# Editing a minibinder against a DUF3347 protein

The target is a DUF3347 domain-containing protein from Chitinophagaceae. Its binding site consists mostly of loops, with a short stretch of helix.

Target sequence: MQTIRQFFAVTTMALAVPFLAFSQDKTPVNNLLQQYYGIKNALVAGDPAAAAKAATAFTGALQNINTGSLAASEQAALKPVREKLLENSKAIASGKDLAKQRAAFQVLSDNLIPVVKASKVDAPAYIAYCPMKKASWLSAEQAIKNPYYGSAMLTCGSVKETIQ

The starting design is a helical minibinder of 71 residues: QSPEEEEKLIKEFMKRLGKDTFEKVVYGKASKEEIEKQYEKIKNDEFIRNFLKERGLYDNMVKFFEEKLAQ

The predicted pose of the binder on its target:
């Protein structure tokens, strides 16, 4: 009787912690991508202060990456672009000028895309492109919210590729 | 519309709009007079209006300019 009860209690304990269901490796690149989305959303809103704050978080996440702990494909993709990612995220973080922040965000996006493509993403990431701006970005959503034009042309763009 | 036709329409739109002037407005770098001139161009050019309306962008752009001019 007690052996059966202990067996059921152990089984129940193994299933009772739903937050451990997301102990799936939140890899450093997936964390970096989440910080990137914070920058994108601030630029969609045309909010330089929010963009700078989100870019500070991105910069910190990038600096905390131990490259040796990454998968080989991620190491190979990050190494050639890490400095450009750092420079452009710092430019957004220190900026008060929306135009300069959006210019840096284009470079950030172009350099982040190959890193995300080399990674196992936790959720689909969408590569969007606006032909009027001739610029790309990554989005967590299929819905187009343009970070370069914001409310002036919010839906300018289309999804060109999905990373799954 | 074919992808080639859409590309031609986008090129003509950006030419008529004046991409650099429009972006100057979007980024808060334009004078009030420049904003007014750009807004008049958008409202009075039938190609610009139709291009934006067909893509669901016109009302948002009008609201954007009205908000800029109210500042």
């Amino acid at each position: 009787m007690q052996t059966i009860r202990q067996f059921f209690a152990v089984t129940t304990m193994a299933l009772a912690v739903p937050f451990l269901a997301f102990s799936q490796d939140k890899t450093p690149v997936n964390n970096l991508l989440q910080q990137y989305y914070g920058i994108k959303n601030a630029l969609v809103a045309g909010d330089p202060a929010a963009a700078a704050k989100a870019a500070t978080a991105f910069t910190g996440a990038l600096q905390n990456i131990n490259t040796g702990s990454l998968a080989a494909s991620e190491q190979a993709a990050l190494k050639p672009v890490r400095e450009k990612l750092l420079e452009n995220s710092k430019a957004i973080a220190s900026g008060k000028d929306l135009a300069k922040q959006r210019a840096a965000f284009q470079v950030l996006s172009d350099n982040l895309i190959p890193v995300v493509k080399a990674s196992k993403v936790d959720a689909p990431a969408y590569i969007a492109y606006c032909p009027m701006k001739k610029a790309s970005w990554l989005s967590a959503e299929q819905a187009i919210k343009n970070p370069y034009y914001g409310s002036a042309m919010l839906t300018c763009g289309s999804v060109k590729e999905t990373i799954q | 519309q074919s992808p080639e036709e859409e590309e031609k329409l986008i090129k003509e739109f950006m030419k008529r709009l004046g991409k650099d002037t429009f972006e100057k407005v979007v980024y808060g770098k334009a004078s009030k007079e420049e904003i007014e001139k750009q807004y008049e161009k958008i409202k009075n050019d039938e190609f610009i209006r139709n291009f934006l309306k067909e893509r669901g962008l016109y009302d948002n752009m009008v609201k954007f300019f009205e908000e800029k001019l109210a500042q």

The target's loops present nonpolar surface at P131, M132, Y149, A152, M153 and C156. The site's charges come from D97 and K133 in loops and from R102, which lies near A99 on the helix.

All structures and effects here come from comparing computed models, and none is measured. Each mutant is compared with the running best, and its edits carry forward only if it takes that place.

## F13L and F64M

Binder F13, in helix 1, rests on target M132, while F64, in helix 5, touches target A152. With both replaced, predicted affinity falls sharply. The binder can no longer be placed reliably, so its new contacts are unknown. Losing the rings may weaken the packing, but neither edit can be blamed alone.

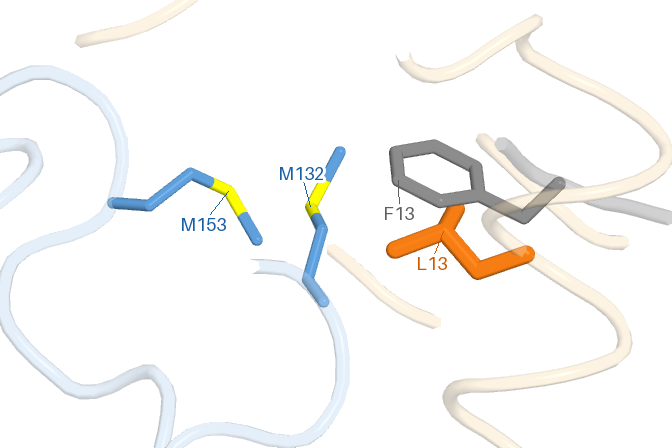
F13L near target M132 and M153, with the old side chain gray, the new one orange and target residues blue. Here and below, any dashes link polar atoms that lie close in one sampled model; some don't hold up in repeat predictions, and the text doesn't count them.

## L57Y

In binder helix 5, L57 lies against target M153 and T155. Tyrosine here is expected to enhance affinity, and the mutant becomes the running best. Y57 keeps those partners and also reaches target M132 and C156, so the longer side chain probably covers this loop surface more fully.

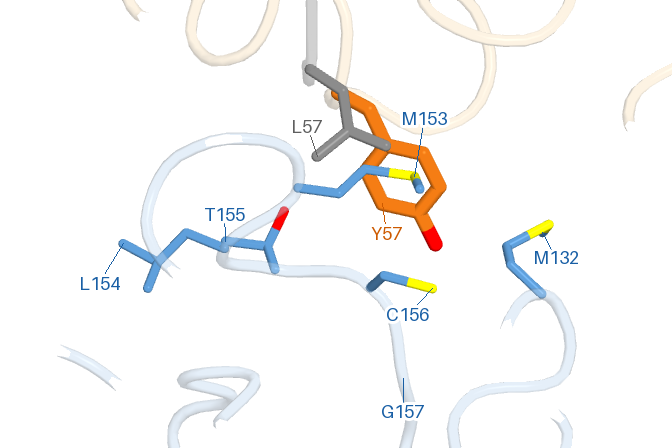
L57Y beside target M132 and the stretch from M153 to G157.

## Y27I

Binder Y27, in helix 2, contacts target A99 and R102. Isoleucine leaves predicted affinity about the same. I27 touches only A99, while binder M14 and E23 lose contact with target M132 and Y149, respectively. The ring at position 27 appears dispensable.

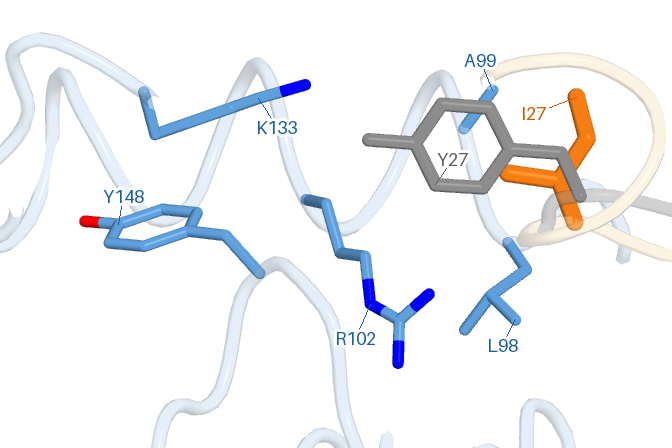
Y27I with target A99, R102 and Y148.

## Y57I

This edit puts isoleucine where binder Y57 spans target M132, M153, T155 and C156. The modelled interface deteriorates. I57 retains only M153 and C156, plausibly because a short side chain that branches near the backbone has limited reach.

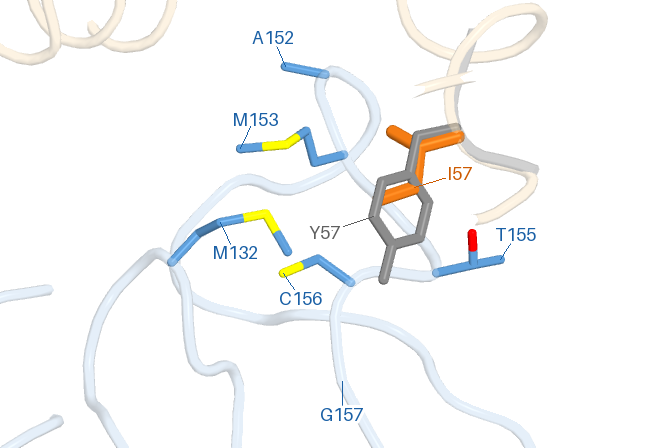
Y57I among target M132, M153, T155 and C156.

## K19E and Y57W

Binder K19, in helix 2, grazes target M132, K133 and Y149, and Y57 covers the patch around target M153. With glutamate and tryptophan in their places, the binder is predicted to bind much more weakly.

W57 keeps the tyrosine's partners and adds a hydrogen bond to the backbone of target T155. E19 has no lasting contact, and the salt bridge from binder K29 to target D97 disappears. Either the bulkier ring or the charge reversal could be responsible.

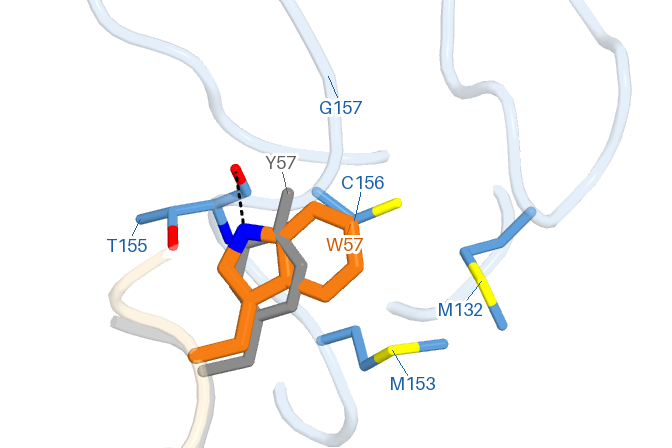
Y57W with target M132, M153, T155 and C156.

## P3E and Y27D

Binder P3, in helix 1, has no regular partner on the target, whereas Y27 leans on target A99 and R102. When both become acidic, predicted affinity rises greatly, and both edits join L57Y in the running best.

D27 still touches A99 and now forms a salt bridge with R102, while E3 stays out of the interface. Pairing a carboxylate with the positive arginine is the likelier source of the gain, although this mutant cannot separate the edits.

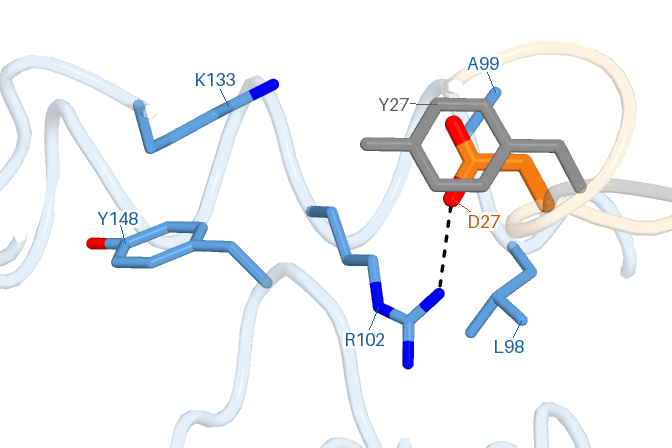
Y27D near target L98, A99 and R102.

## D27A

Alanine removes the carboxylate through which binder D27 pairs with target R102. The predicted effect is negative. A27 keeps the contact with target A99, but the salt bridge is gone, and binder E23 lets go of target Y149. This single edit supports the idea that the charge at position 27 matters.

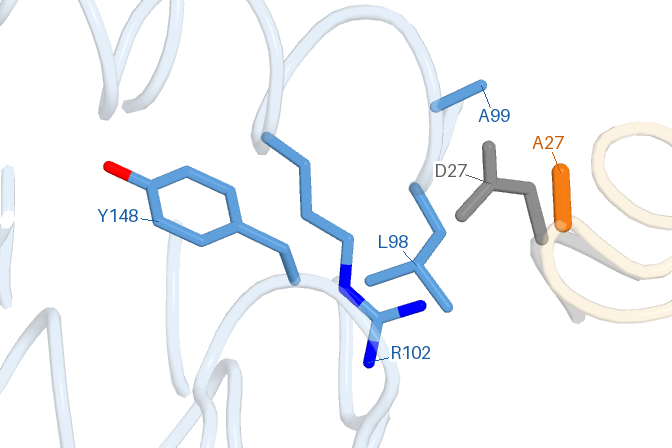
D27A alongside target A99 and R102.

## F64L

Binder F64 now lies against target S151 and A152. Changing it to leucine is expected to reduce affinity. L64 touches only A152, which suggests that contact with S151 is useful.

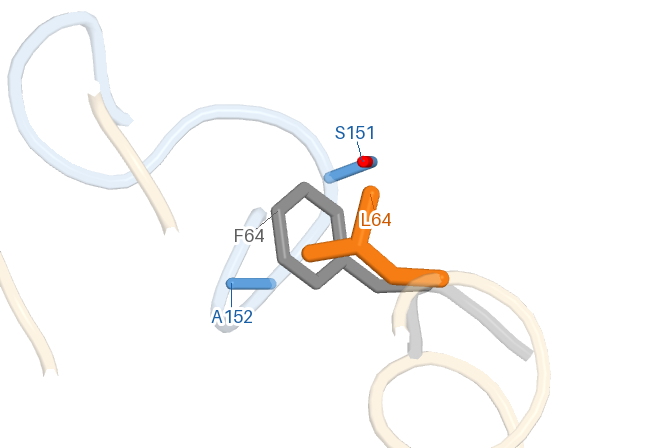
F64L next to target S151 and A152.

## F22Q

In binder helix 2, F22 nestles against target Y149, A152 and M153. With glutamine there, the modelled interface deteriorates badly. Q22 makes no persistent contact, and neighbouring binder E23 loses its hold on Y149. A polar amide is probably a poor substitute for a ring on this hydrophobic patch.

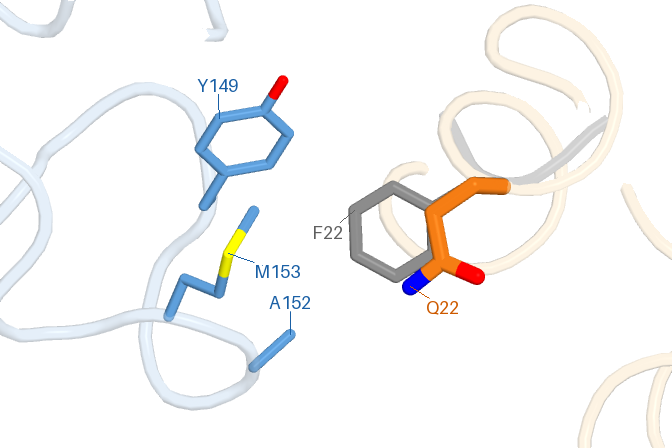
F22Q with target Y149, A152 and M153.

## M14W

Binder M14, in helix 1, touches target M132. The tryptophan mutant is predicted to bind more tightly and becomes the running best. W14 stays on M132, hydrogen bonds to its backbone and extends to target Y149. The indole likely suits this spot because it combines a broad nonpolar face with an NH donor.

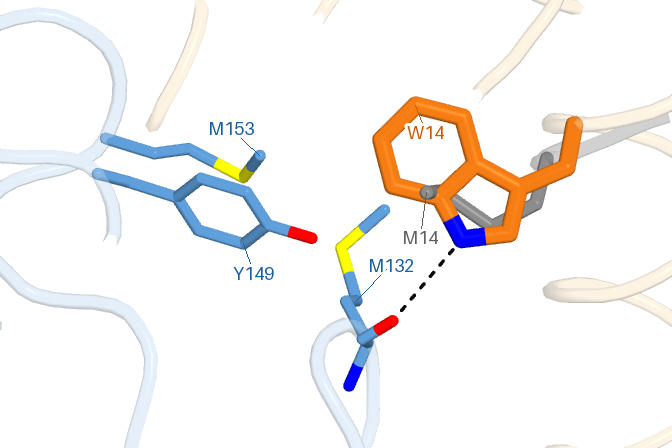
M14W among target M132, Y149 and M153.

## F51Y

This edit adds a hydroxyl to binder F51, a helix 4 residue that contacts target M132. The predicted effect is neutral. Y51 has the same partner and gains no hydrogen bond to the target, so the hydroxyl seems to add little.

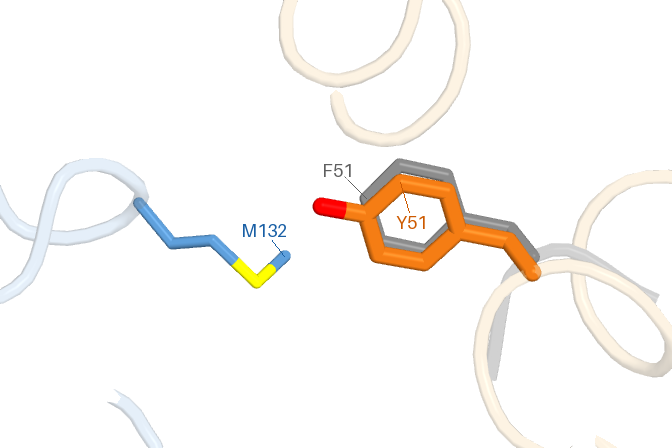
F51Y beside target M132.

## F64N

A small amide replaces the ring of binder F64, which covers target S151 and A152. Predicted affinity holds roughly steady. N64 touches both residues and hydrogen bonds to S151, while the backbone of binder V26 gains a hydrogen bond to target R102. These polar contacts may make up for the lost ring.

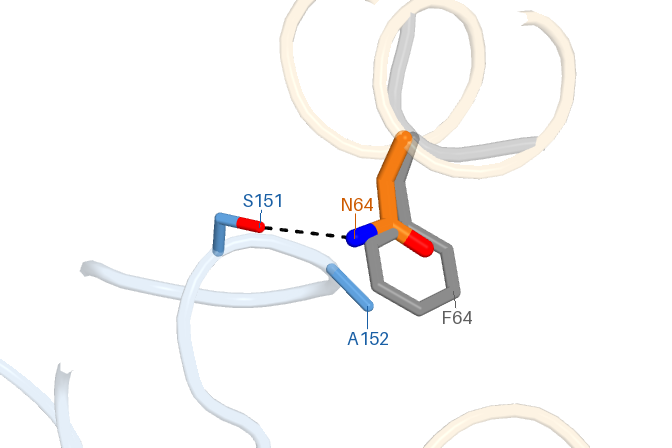
F64N near target S151 and A152.

## F64T

Binder F64, still against target S151 and A152, now becomes threonine. The modelled interface is about as good as before. T64 touches A152 and hydrogen bonds to the side chain and backbone of S151. Phenylalanine, asparagine and threonine all engage S151 whereas leucine does not, so that contact may matter more than size.

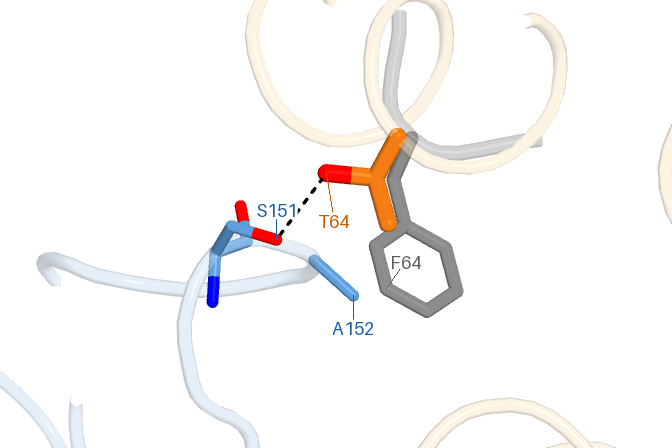
F64T with target S151 and A152.

## E23D

Binder E23, in helix 2, forms a salt bridge with target K133 and a hydrogen bond with target Y149. Shortening it to aspartate has little predicted effect. D23 keeps the salt bridge but loses Y149, and binder K19 comes close to the like-charged K133. The link from position 23 to Y149 appears optional.

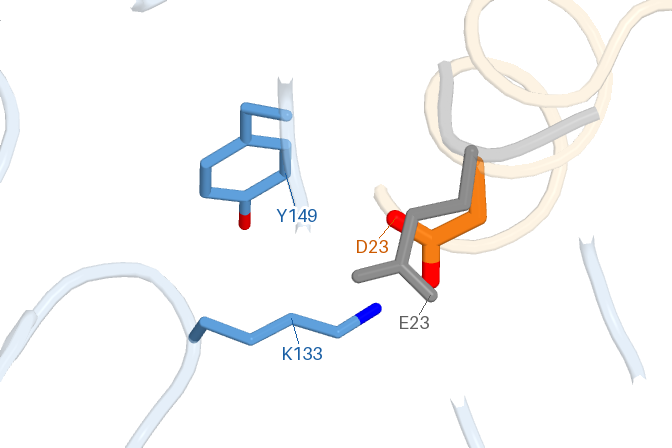
E23D alongside target K133 and Y149.

## Y57M

In the running best, binder Y57 contacts target M132, M153 and C156. The methionine mutant is predicted to bind about equally well. M57 touches only M153 and C156, just as the less favorable I57 does, so contacts alone do not explain the difference. A long, flexible chain may fit better, or binder W14, which here also reaches M153, may compensate.

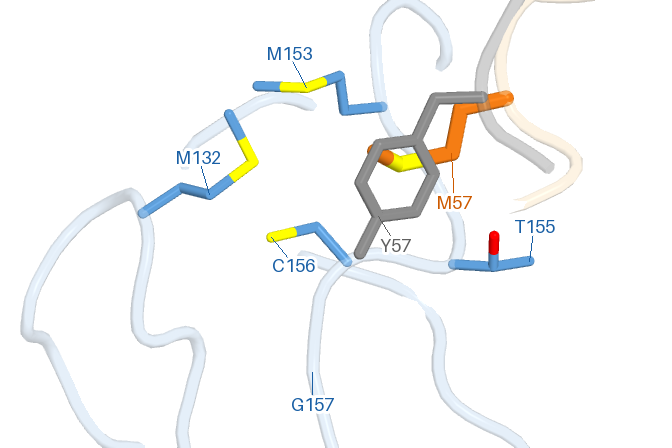
Y57M among target M132, M153 and C156.

## L9Y and K15E

Both edits fall in binder helix 1, where neither L9 nor K15 consistently meets the target. Predicted affinity is essentially unchanged. Y9 and E15 also stay clear of the interface, which probably explains the tolerance.

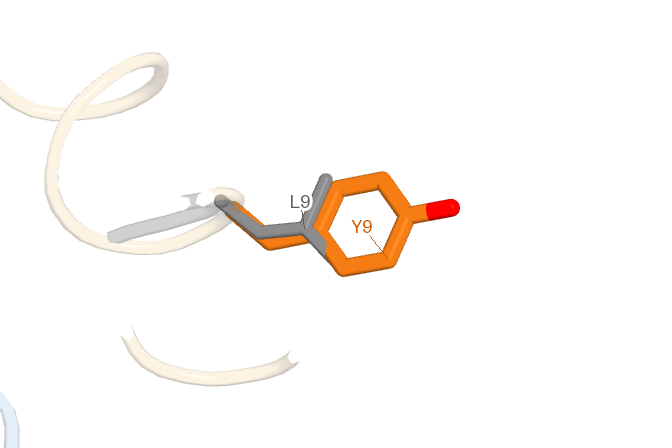
L9Y, with no target residue near enough to be drawn.

## K19R and E23Q

Binder K19 only brushes the target, while E23 engages target K133 and Y149. With arginine and glutamine in their places, the modelled interface neither improves nor deteriorates appreciably. R19 finds no stable partner. Q23 rests on Y149 and hydrogen bonds to K133 and the backbone of target Y148, which may offset the lost salt bridge.

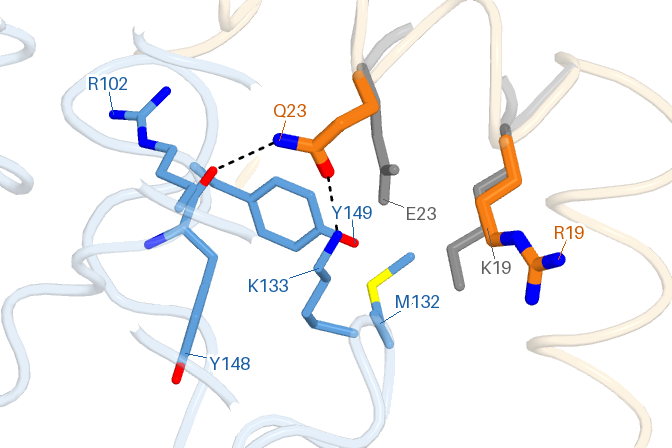
E23Q and K19R near target M132, K133, Y148 and Y149.

## The final design

The overall best carries P3E, M14W, Y27D and L57Y. Its interface is modelled with confidence, and it is predicted to bind much more tightly than the starting design.

Final sequence: QSEEEEEKLIKEFWKRLGKDTFEKVVDGKASKEEIEKQYEKIKNDEFIRNFLKERGYYDNMVKFFEEKLAQ

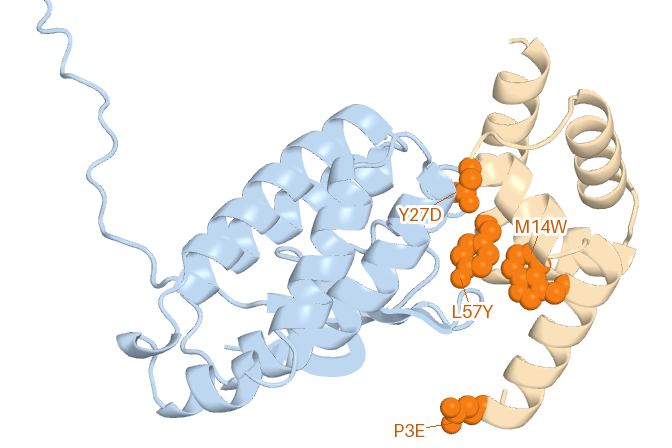
The final complex, with the target pale blue, the binder pale orange and side chains that differ from the start as orange spheres.

## What this target wants from a binder

The predictions favor hydrophobic cover over target M132, Y149 and M153. Binder I10, F13, W14, F51 and Y57 gather around M132, while F22, Y57 and M61 meet M153. Among the side chains tried, the preferred ones are tryptophan at 14, phenylalanine at 22, and tyrosine or methionine at 57.

Around this patch, the models favor complementary polar groups, especially aspartate at binder position 27 facing target R102. Binder K29 pairs with target D97, though that position is untested. Position 23 accepts either acid opposite target K133, or glutamine when accompanied by K19R. Position 64 accepts phenylalanine or a small polar residue that engages target S151.

The predictions argue against glutamine at 22, alanine at 27, isoleucine at 57 and leucine at 64. They also strongly disfavor F13L with F64M and K19E with Y57W, although those edits can be judged only as pairs.